# Tuning a nanobody against ribosomal protein uL18

The target is bacterial large ribosomal subunit protein uL18: MKLKNRSSAKVTKRLKNKARIRKKVDGSAERPRLAVYRSGRHVYAQIIDDSTGKTLVSFSTLQGDIKAKNIDSAKKVGAELAKLALSKNIKNVVFDRSGYVFHGRVKAVADGAREAGLSF

The starting nanobody (VHH) is: QVQLVESGGGLVQAGGSLRLSCTASGRNVGTFNYAWFRQAPGKEREFLATVLWSGGTTYYMDSVKGRFTISRDKGKNTVYLQMDSLKPEDTAVYYCTAWDVGPDGKSYWGQGTQVTVSS

A model of the two together, with the target as the first chain:
């Protein structure tokens, strides 16, 4: 099967990067994977134990009554995810930018999670 | 090597107070975040409170908010849990845990201190 390599498709580029990164990023029960997904309006974050495929915690701009697709909202998603994780004794994660460039809202999720106490 | 040592546990009557301490020793302990957990017999370990190094931000489990206060002594690498208005259901082994923020951060646990609240 052949991926379509269209010169202008950001979505196609992200999917290729996501597949490549996912191949090299592993999470475990001791150090689960913090994955970020970004839609046009919302930011989603999950912490996943890849050994079982189980999502341990999740948070998004939908759940936080957070209306914007801006950096402040993404940072709040990261902070709230971290608080949930810490309450479950999840302190250490592996960050997975899910094929996105580490910038803007994706970086903001990471910054918020670190400031709220997650180690990565 | 890093060690966490809890103290201050004991027997107390309902309505009473206790102050737990947790002291970190070893290399690179000055920027630790801390949390308290507890485990009652036959139950899973339960989160109570967190205090972060940066900014001193605290988080609390709703069930103890208003009764328990986490704090730290900046110069002594020591964190406290002040427990007021104690109830028999607060009877448990109380554990201190600590970690750094960073790509290679490790986390540590203390040995636990018993708190028994009699009615």
């Amino acid at each position: 099967m052949k991926l379509k390599n269209r010169s202008s498709a950001k979505v196609t580029k992200r999917l290729k990067n996501k597949a490549r990164i996912r191949k090299k990023v592993d999470g475990s029960a001791e150090r689960p994977r913090l994955a970020v997904y970004r839609s046009g309006r919302h930011v989603y974050a999950q912490i996943i134990d890849d050994s079982t495929g189980k999502t341990l915690v999740s948070f998004s701009t939908l759940q936080g009554d957070i209306k914007a697709k801006n950096i402040d909202s993404a940072k709040k998603v990261g902070a709230e995810l971290a608080k949930l994780a810490l309450s479950k004794n999840i302190k250490n994660v592996v960050f997975d930018r899910s094929g996105y460039v580490f910038h803007g809202r994706v970086k903001a999720v990471a910054d918020g999670a670190r400031e709220a106490g997650l180690s990565f | 090597q890093v060690q966490l040592v809890e103290s201050g546990g004991g027997l107390v009557q309902a309505g009473g107070s206790l102050r737990l301490s947790c002291t970190a020793s070893g290399r690179n302990v000055g920027t630790f975040n801390y949390a308290w957990f507890r485990q009652a017999p036959g139950k899973e370990r339960e989160f109570l409170a967190t205090v972060l190094w940066s900014g001193g931000t605290t988080y609390y489990m709703d069930s103890v908010k208003g009764r328990f206060t986490i704090s730290r002594d900046k110069g002594k690498n020591t964190v406290y849990l002040q427990m007021d208005s104690l109830k028999p259901e607060d009877t448990a082994v109380y554990y201190c845990t600590a970690w750094d923020v960073g790509p290679d951060g490790k986390s540590y646990w203390g040995q636990g201190t018993q708190v028994t609240v009699s009615s």

The site on the target combines helix residues (Lys83, Leu86, Ser87, Arg114, Glu115, Ala116) with loop residues (Arg31, Asn89, Lys91, Asn92, Gly117, Ser119). The nanobody meets it with CDR2, CDR3 and the framework aromatics Phe37, Phe47 and Trp109. Numbering runs sequentially along each chain and follows no antibody scheme.

All structures here are computed models, and the binding outcomes are predictions drawn from them, not measurements. Each round modifies the working design, meaning the best sequence so far.

## Round 1: Leu52→Ser/Val101→Leu

Leu52 in CDR2 rests against target Ala116, while Val101 in CDR3 lies on target Arg114, Gly117 and Leu118. In this variant, predicted binding is far weaker than in the starting design.

The model finds no reliable placement for it. Lost nonpolar surface at 52 or extra bulk at 101 could be responsible, but the pair cannot be separated.

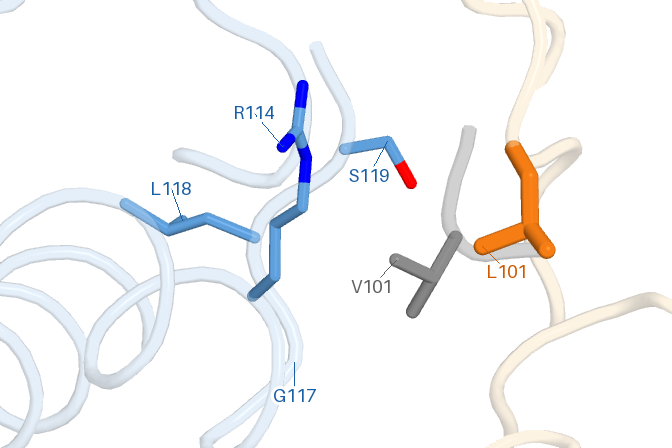
Val101→Leu, with the old side chain in gray, the new one in orange, and target Arg114, Gly117, Leu118 and Ser119 in blue. Each close-up shows one of several predicted models, with close polar atoms joined by dashes; some don't hold up in repeat predictions, and the text doesn't count them.

## Round 2: Trp99→Gln

Trp99 in CDR3 sits against target Leu86 and Lys91 and hydrogen-bonds to the backbone of target Gly117. On a quick pass, Trp99→Gln seems to hurt predicted binding badly.

No convincing complex emerges. Glutamine can still donate a hydrogen bond, so the likely loss is the broad indole ring, which suits leucine and the hydrocarbon stem of lysine.

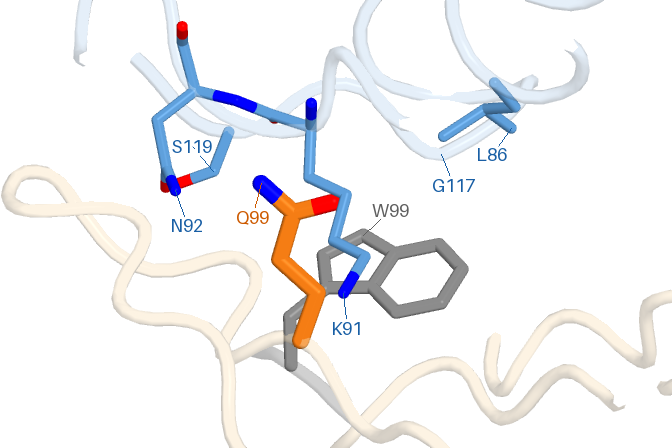
Trp99→Gln, overlaid on the earlier pose, with target Leu86, Lys91 and Gly117.

## Round 3: Leu52→Arg

This change puts a long, positive side chain where the binder's Leu52 touches target Ala116. Once it is in the sequence, affinity is expected to be far lower.

The binding mode becomes uncertain. Arginine is plausibly too long and too polar for a patch offering mostly a methyl group and backbone.

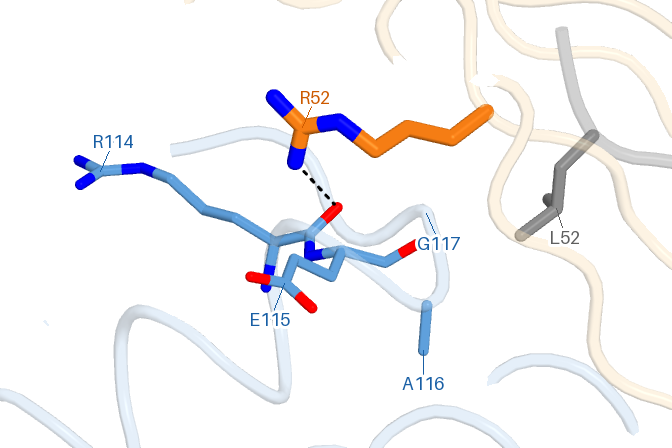
Leu52→Arg beside target Arg114, Glu115, Ala116 and Gly117.

## Round 4: Asp100→Gly

Asp100 in CDR3 hydrogen-bonds to target Ser119 through its own backbone. In the Asp100→Gly variant, modelled binding is stronger, and this becomes the working design.

Gly100 keeps that bond, which needs no side chain. The binder's Leu52 gains contact with target Gly117 as Val101 loses it. Glycine may let the loop relax, or it may help to remove a charge with no partner on the target.

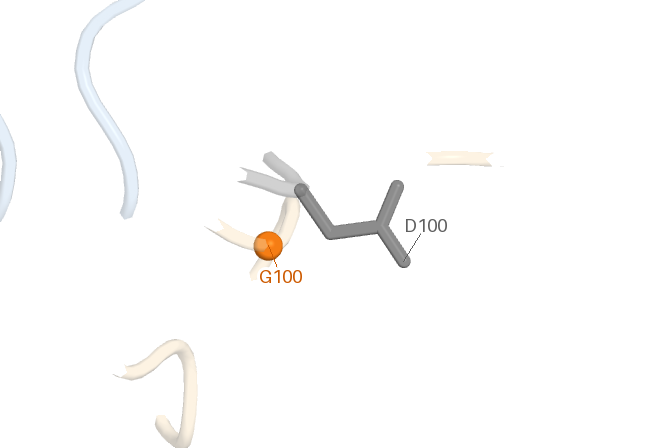
Asp100→Gly, with no target residue close enough to be drawn.

## Round 5: Asn33→Lys/Pro103→Ala

Asn33 in CDR1 only grazes target Gly117. Pro103 in CDR3 leans on target Phe120, and its backbone hydrogen-bonds to target Arg31. At first look, the pair seems to hurt predicted binding severely.

Yet Lys33 hydrogen-bonds to target Ser119 and the backbone of Gly117 and Leu118, and Ala103 keeps the Arg31 bond. Against that, the Phe120 contact goes, binder Leu52 shifts from target Ala116 and Gly117 to Glu115, and binder Gly102 loses its bond to Ser119. The new polar contacts may not repay the disturbed packing, though neither change is isolated.

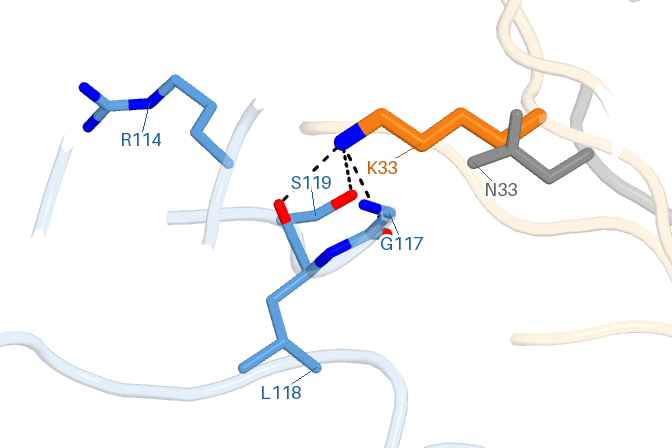
Asn33→Lys with target Arg114, Gly117, Leu118 and Ser119.

## Round 6: Leu52→Met

In the working design, Leu52 covers target Ala116 and Gly117. With methionine in its place, predicted affinity is far lower.

There is no trustworthy pose to inspect. Since methionine is also nonpolar, hydrophobicity alone appears insufficient here, and its length and flexibility may count against it.

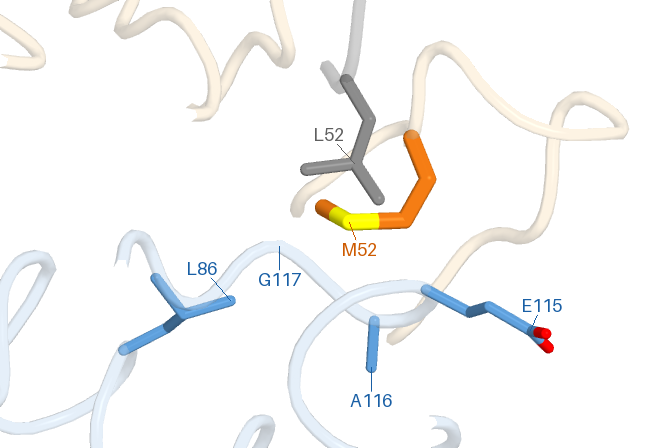
Leu52→Met near target Leu86, Glu115, Ala116 and Gly117.

## Round 7: Leu52→Pro

The same CDR2 leucine, over target Ala116 and Gly117, now becomes a compact ring. In this variant, the computed interaction is weaker than in the working design, so leucine stays.

Pro52 touches target Glu115 and Ala116, leaving Gly117 to the binder's Asn33. In the framework, Phe47 gains target Leu86 while Trp109 loses target Asn89. Proline restricts the backbone and may reseat the nanobody less favorably in this sequence.

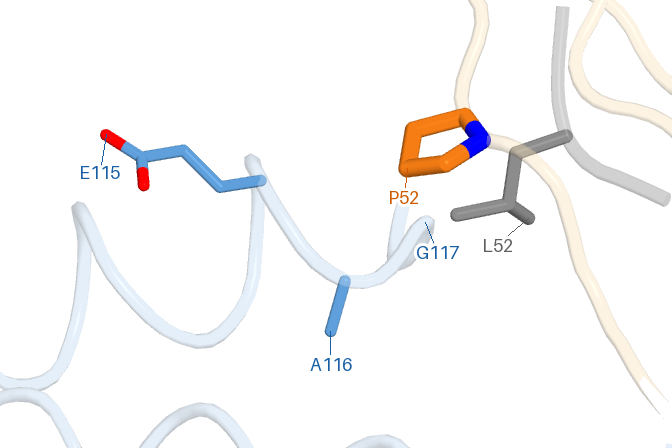
Leu52→Pro with target Glu115, Ala116 and Gly117.

## Round 8: Gly105→Lys

Gly105 in CDR3 makes only glancing contact with target Asn92 and Ser119. A quick read of the prediction suggests Gly105→Lys is roughly binding-neutral, and it is not kept.

Lys105 lies along target Arg31 and Phe120, and its backbone bonds to Asn92. The binder's Pro103 loses its bond to Arg31, so gains and losses may cancel.

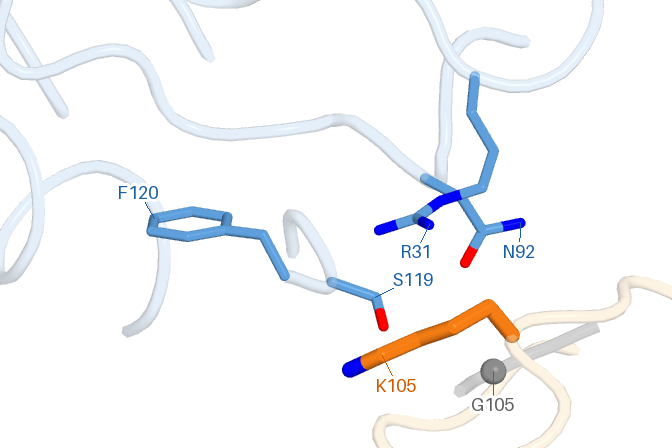
Gly105→Lys among target Arg31, Asn92, Ser119 and Phe120.

## Round 9: Tyr59→Glu

Tyr59 in CDR2 spreads across target Lys83, Leu86 and Ala116. Once glutamate replaces it, affinity is predicted to fall sharply.

The model cannot settle on a complex. Although glutamate could in principle pair with Lys83, this patch probably needs a ring covering its nonpolar surface more than it needs a countercharge.

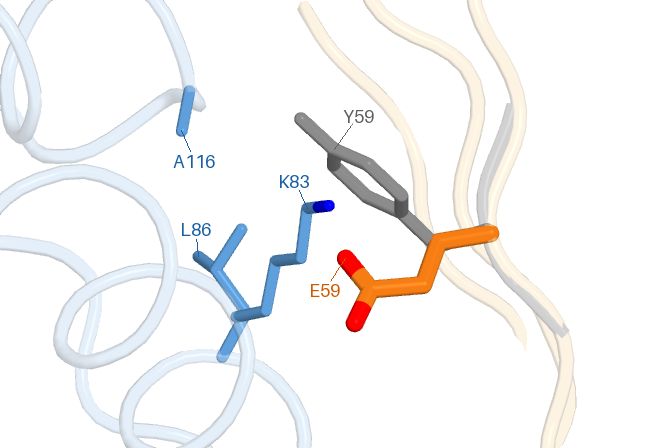
Tyr59→Glu, overlaid on the earlier pose, with target Lys83, Leu86 and Ala116.

## Round 10: Gly105→His/Ser107→Glu

Both CDR3 residues touch lightly, Gly105 at target Asn92 and Ser119, and Ser107 at target Lys91 and Asn92. In this variant, modelled binding is far weaker than in the working design.

No dependable arrangement is found. The tolerance for lysine at 105 casts some suspicion on Glu107, but histidine has a different shape and could also be at fault.

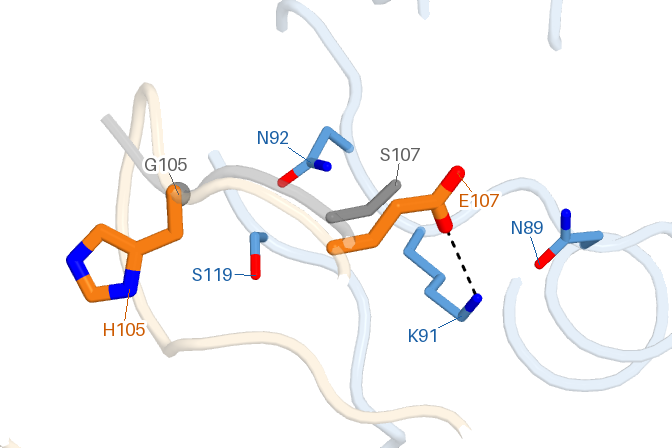
Gly105→His/Ser107→Glu with target Asn89, Lys91, Asn92 and Ser119.

## Round 11: Trp99→Arg/Pro103→Gln

In CDR3, Trp99 engages target Leu86, Lys91 and Gly117, while Pro103 meets target Arg31 and Phe120. On a quick pass, these changes seem very damaging to predicted binding.

The docking is too uncertain to interpret. Losing the indole could be enough, as in round 2, and arginine brings a positive charge toward Lys91. The share due to Gln103 is unknown.

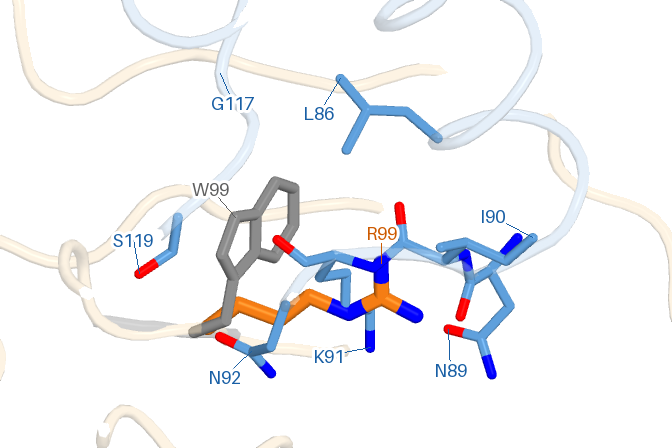
Trp99→Arg, overlaid on the earlier pose, with target Leu86, Lys91, Gly117 and their neighbors.

## Round 12: Tyr59→Leu

Here the binder's ring over target Lys83, Leu86 and Ala116 gives way to a smaller nonpolar group. With Tyr59→Leu in the sequence, expected affinity is lower.

Leu59 just brushes Ala116. Binder Phe47 picks up Leu86, and Pro103 loses its bond to target Arg31. Leucine apparently suits the patch better than glutamate but lacks the reach to span it.

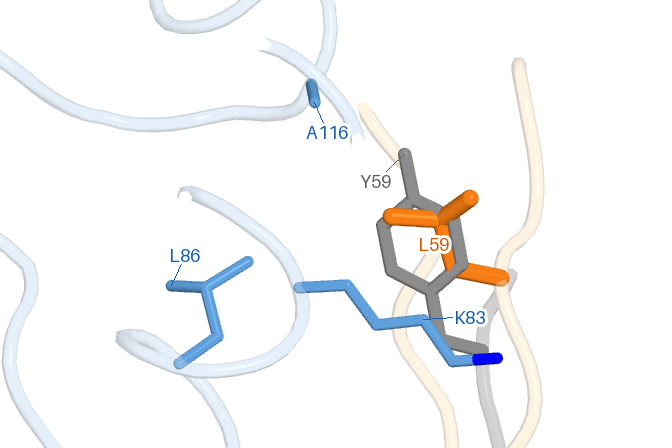
Tyr59→Leu with target Lys83, Leu86 and Ala116.

## Round 13: Gly55→Ser/Tyr59→Trp

Within CDR2, Gly55 has no lasting contact with the target, and Tyr59 covers target Lys83, Leu86 and Ala116. In this variant, predicted binding is stronger, so both changes join Gly100 in the working design.

Trp59 keeps Lys83 and Leu86 covered and hydrogen-bonds to the Ala116 backbone, as tyrosine does in the starting model. Ser55 still has no steady partner. The larger ring is a plausible explanation, but serine could influence the loop's shape, so the credit belongs to the pair.

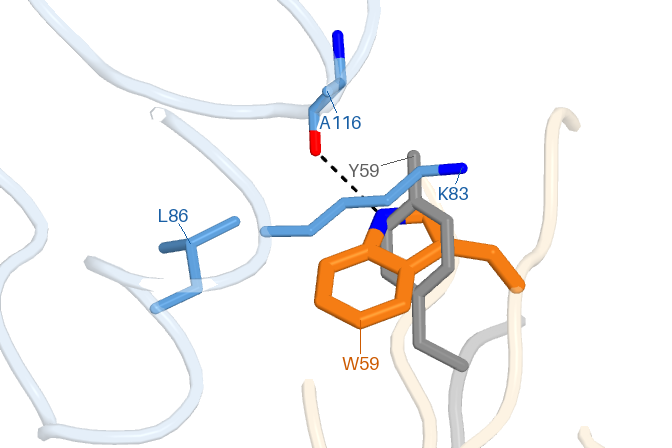
Tyr59→Trp with target Lys83, Leu86 and Ala116.

## Round 14: Asn33→Tyr/Pro103→Tyr

The binder's Asn33 now hydrogen-bonds to the backbone of target Gly117, and the Pro103 backbone bonds to target Arg31. At first look, the two tyrosines seem to hurt modelled binding greatly.

No well-defined complex results. Crowding by either ring or loss of proline's stiffness is possible. As in round 5, both positions change together, leaving the cause open.

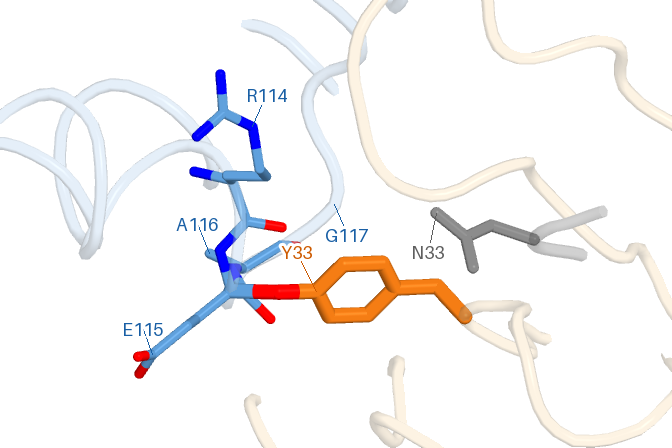
Asn33→Tyr near target Arg114, Glu115, Ala116 and Gly117.

## Round 15: Gly102→Phe

Gly102 in CDR3 uses its backbone to hydrogen-bond to target Ser119. Once phenylalanine is there, computed affinity is far lower.

Phe102 loses that bond and finds no stable contact, although the binder's Gly105 gains a backbone bond to target Asn92. The loop may rely on a turn that glycine adopts easily, and the added ring gains nothing at the interface.

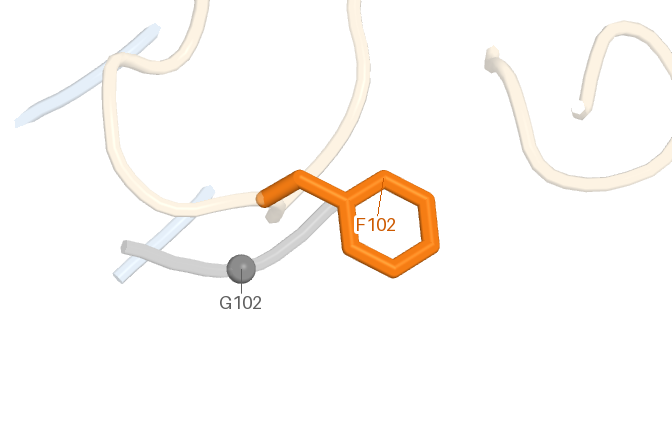
Gly102→Phe, with the old binder overlaid on the new pose and no target residue near enough to draw.

## Round 16: Leu52→Tyr/Gly102→Asp

The binder's Leu52 now spans target Glu115, Ala116 and Gly117, while Gly102 bonds to target Ser119. In this variant, the predicted interaction is far weaker than in the working design.

The model offers no credible pose. Either change could suffice, since longer side chains at 52 and replacement of Gly102 have each fared poorly alone.

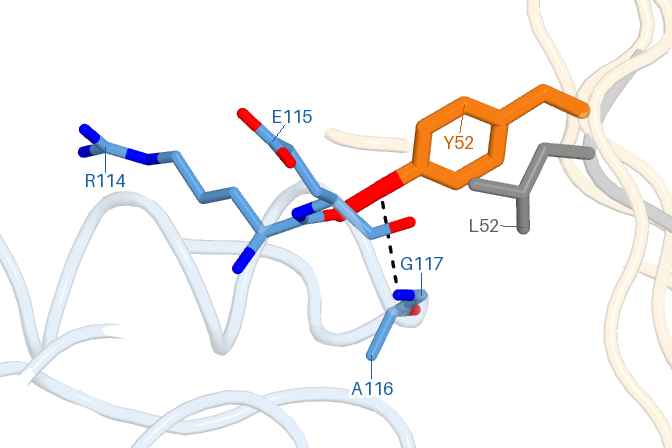
Leu52→Tyr beside target Arg114, Glu115, Ala116 and Gly117.

## Round 17: Leu52→Pro

Proline again replaces the leucine lying on target Glu115, Ala116 and Gly117, this time in a CDR2 carrying Ser55 and Trp59. On a quick pass, it seems to help predicted binding, and it enters the working design.

Pro52 retains leucine's contacts. The binder's Ser54 and Ser55 now hydrogen-bond to the backbone of target Arg114 and Glu115, respectively. Binder Asn33 gains a bond to target Ser119 as Gly102 loses its own, suggesting that this bond alone does not explain round 15.

The only sequence difference from round 7 is Gly55→Ser/Tyr59→Trp, so that pair reverses proline's effect. Proline probably holds the loop in a shape that pays off with these neighbors, and Ser55 offers a hydroxyl that glycine lacks.

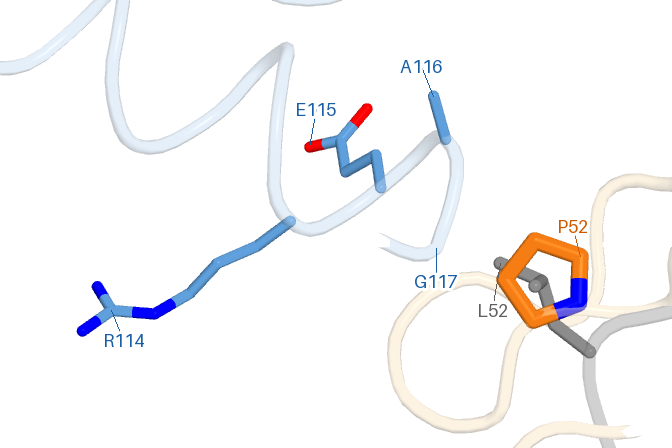
Leu52→Pro with target Arg114, Glu115, Ala116 and Gly117.

## Round 18: Asp104→Gly

Asp104 in CDR3 has no persistent partner on the target. With glycine in its place, predicted affinity is essentially unchanged, and aspartate stays.

Gly104 only skims target Arg31 and Asn92. This position appears peripheral, and the benefit of the same swap at 100 does not carry over.

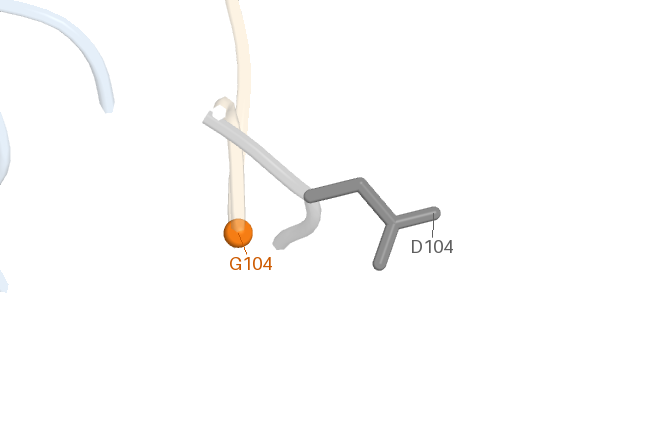
Asp104→Gly, with no target residue within drawing range.

## Round 19: Trp53→Gly

Trp53 follows Pro52 in CDR2 and makes no consistent contact with the target. In the Trp53→Gly variant, modelled binding is about as strong as in the working design, which is retained.

Gly53 likewise stays clear of the target, while the binder's Thr97 gains packing against target Lys91. Unlike Trp99, this tryptophan seems to contribute little to the interface.

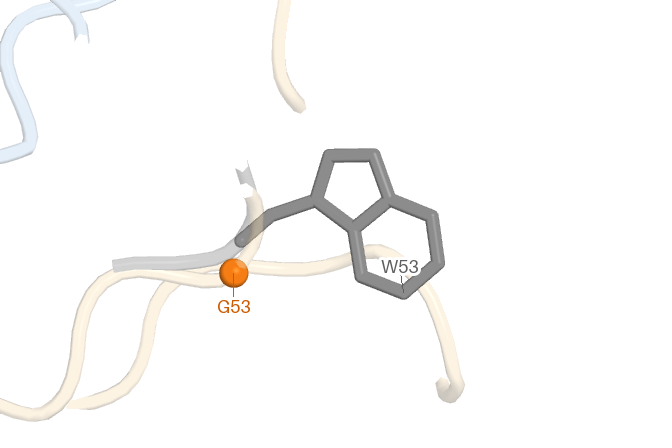
Trp53→Gly, with no target residue close enough to appear.

## The resulting design

The best design overall comes from round 17 and carries Leu52→Pro/Gly55→Ser/Tyr59→Trp/Asp100→Gly: QVQLVESGGGLVQAGGSLRLSCTASGRNVGTFNYAWFRQAPGKEREFLATVPWSSGTTWYMDSVKGRFTISRDKGKNTVYLQMDSLKPEDTAVYYCTAWGVGPDGKSYWGQGTQVTVSS

Its predicted binding is far better than that of the starting nanobody, though confidence in the modelled interface is only moderate.

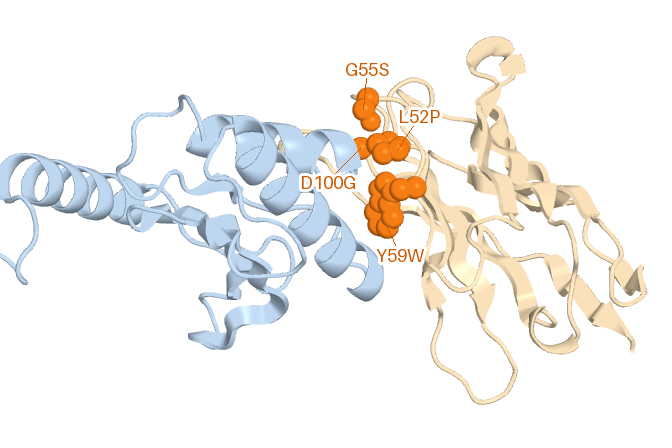
The whole final complex, with the target in pale blue, the binder in pale orange and side chains that differ from the start as orange spheres.

## What this target wants from a binder

The predictions favor large aromatics at binder positions 59 and 99. Tryptophans there share target Leu86, each lies against a target lysine (Lys83 and Lys91), and each hydrogen-bonds to target backbone (Ala116 and Gly117). Framework Phe37, Phe47 and Met61 extend the contact over target Leu86, Ser87 and Asn89, though their importance is untested.

Along target Arg114 to Ser119, the models prefer compact residues and hydrogen bonds involving backbone. Proline does best at binder position 52 when Ser55 and Trp59 are present, and leucine does better without them. In CDR3, glycine is favored at 100 and 102. Small polar side chains complete the interface: binder Ser54 and Ser55 reach the target backbone, Asn33 reaches target Ser119, and Thr97 and Ser107 reach target Lys91.

The predictions argue against long side chains at 52, nonaromatic replacements at 59 or 99, and bulk at 102. Neither variant placing glutamate near a target lysine fares well, nor does any that replaces Pro103, although that proline is never changed alone. Binder positions 53, 104 and 105 each tolerate a substitution without a predicted gain. Extra contacts alone do not guarantee a better prediction, and a rejected change can merit another try once its neighbors have changed.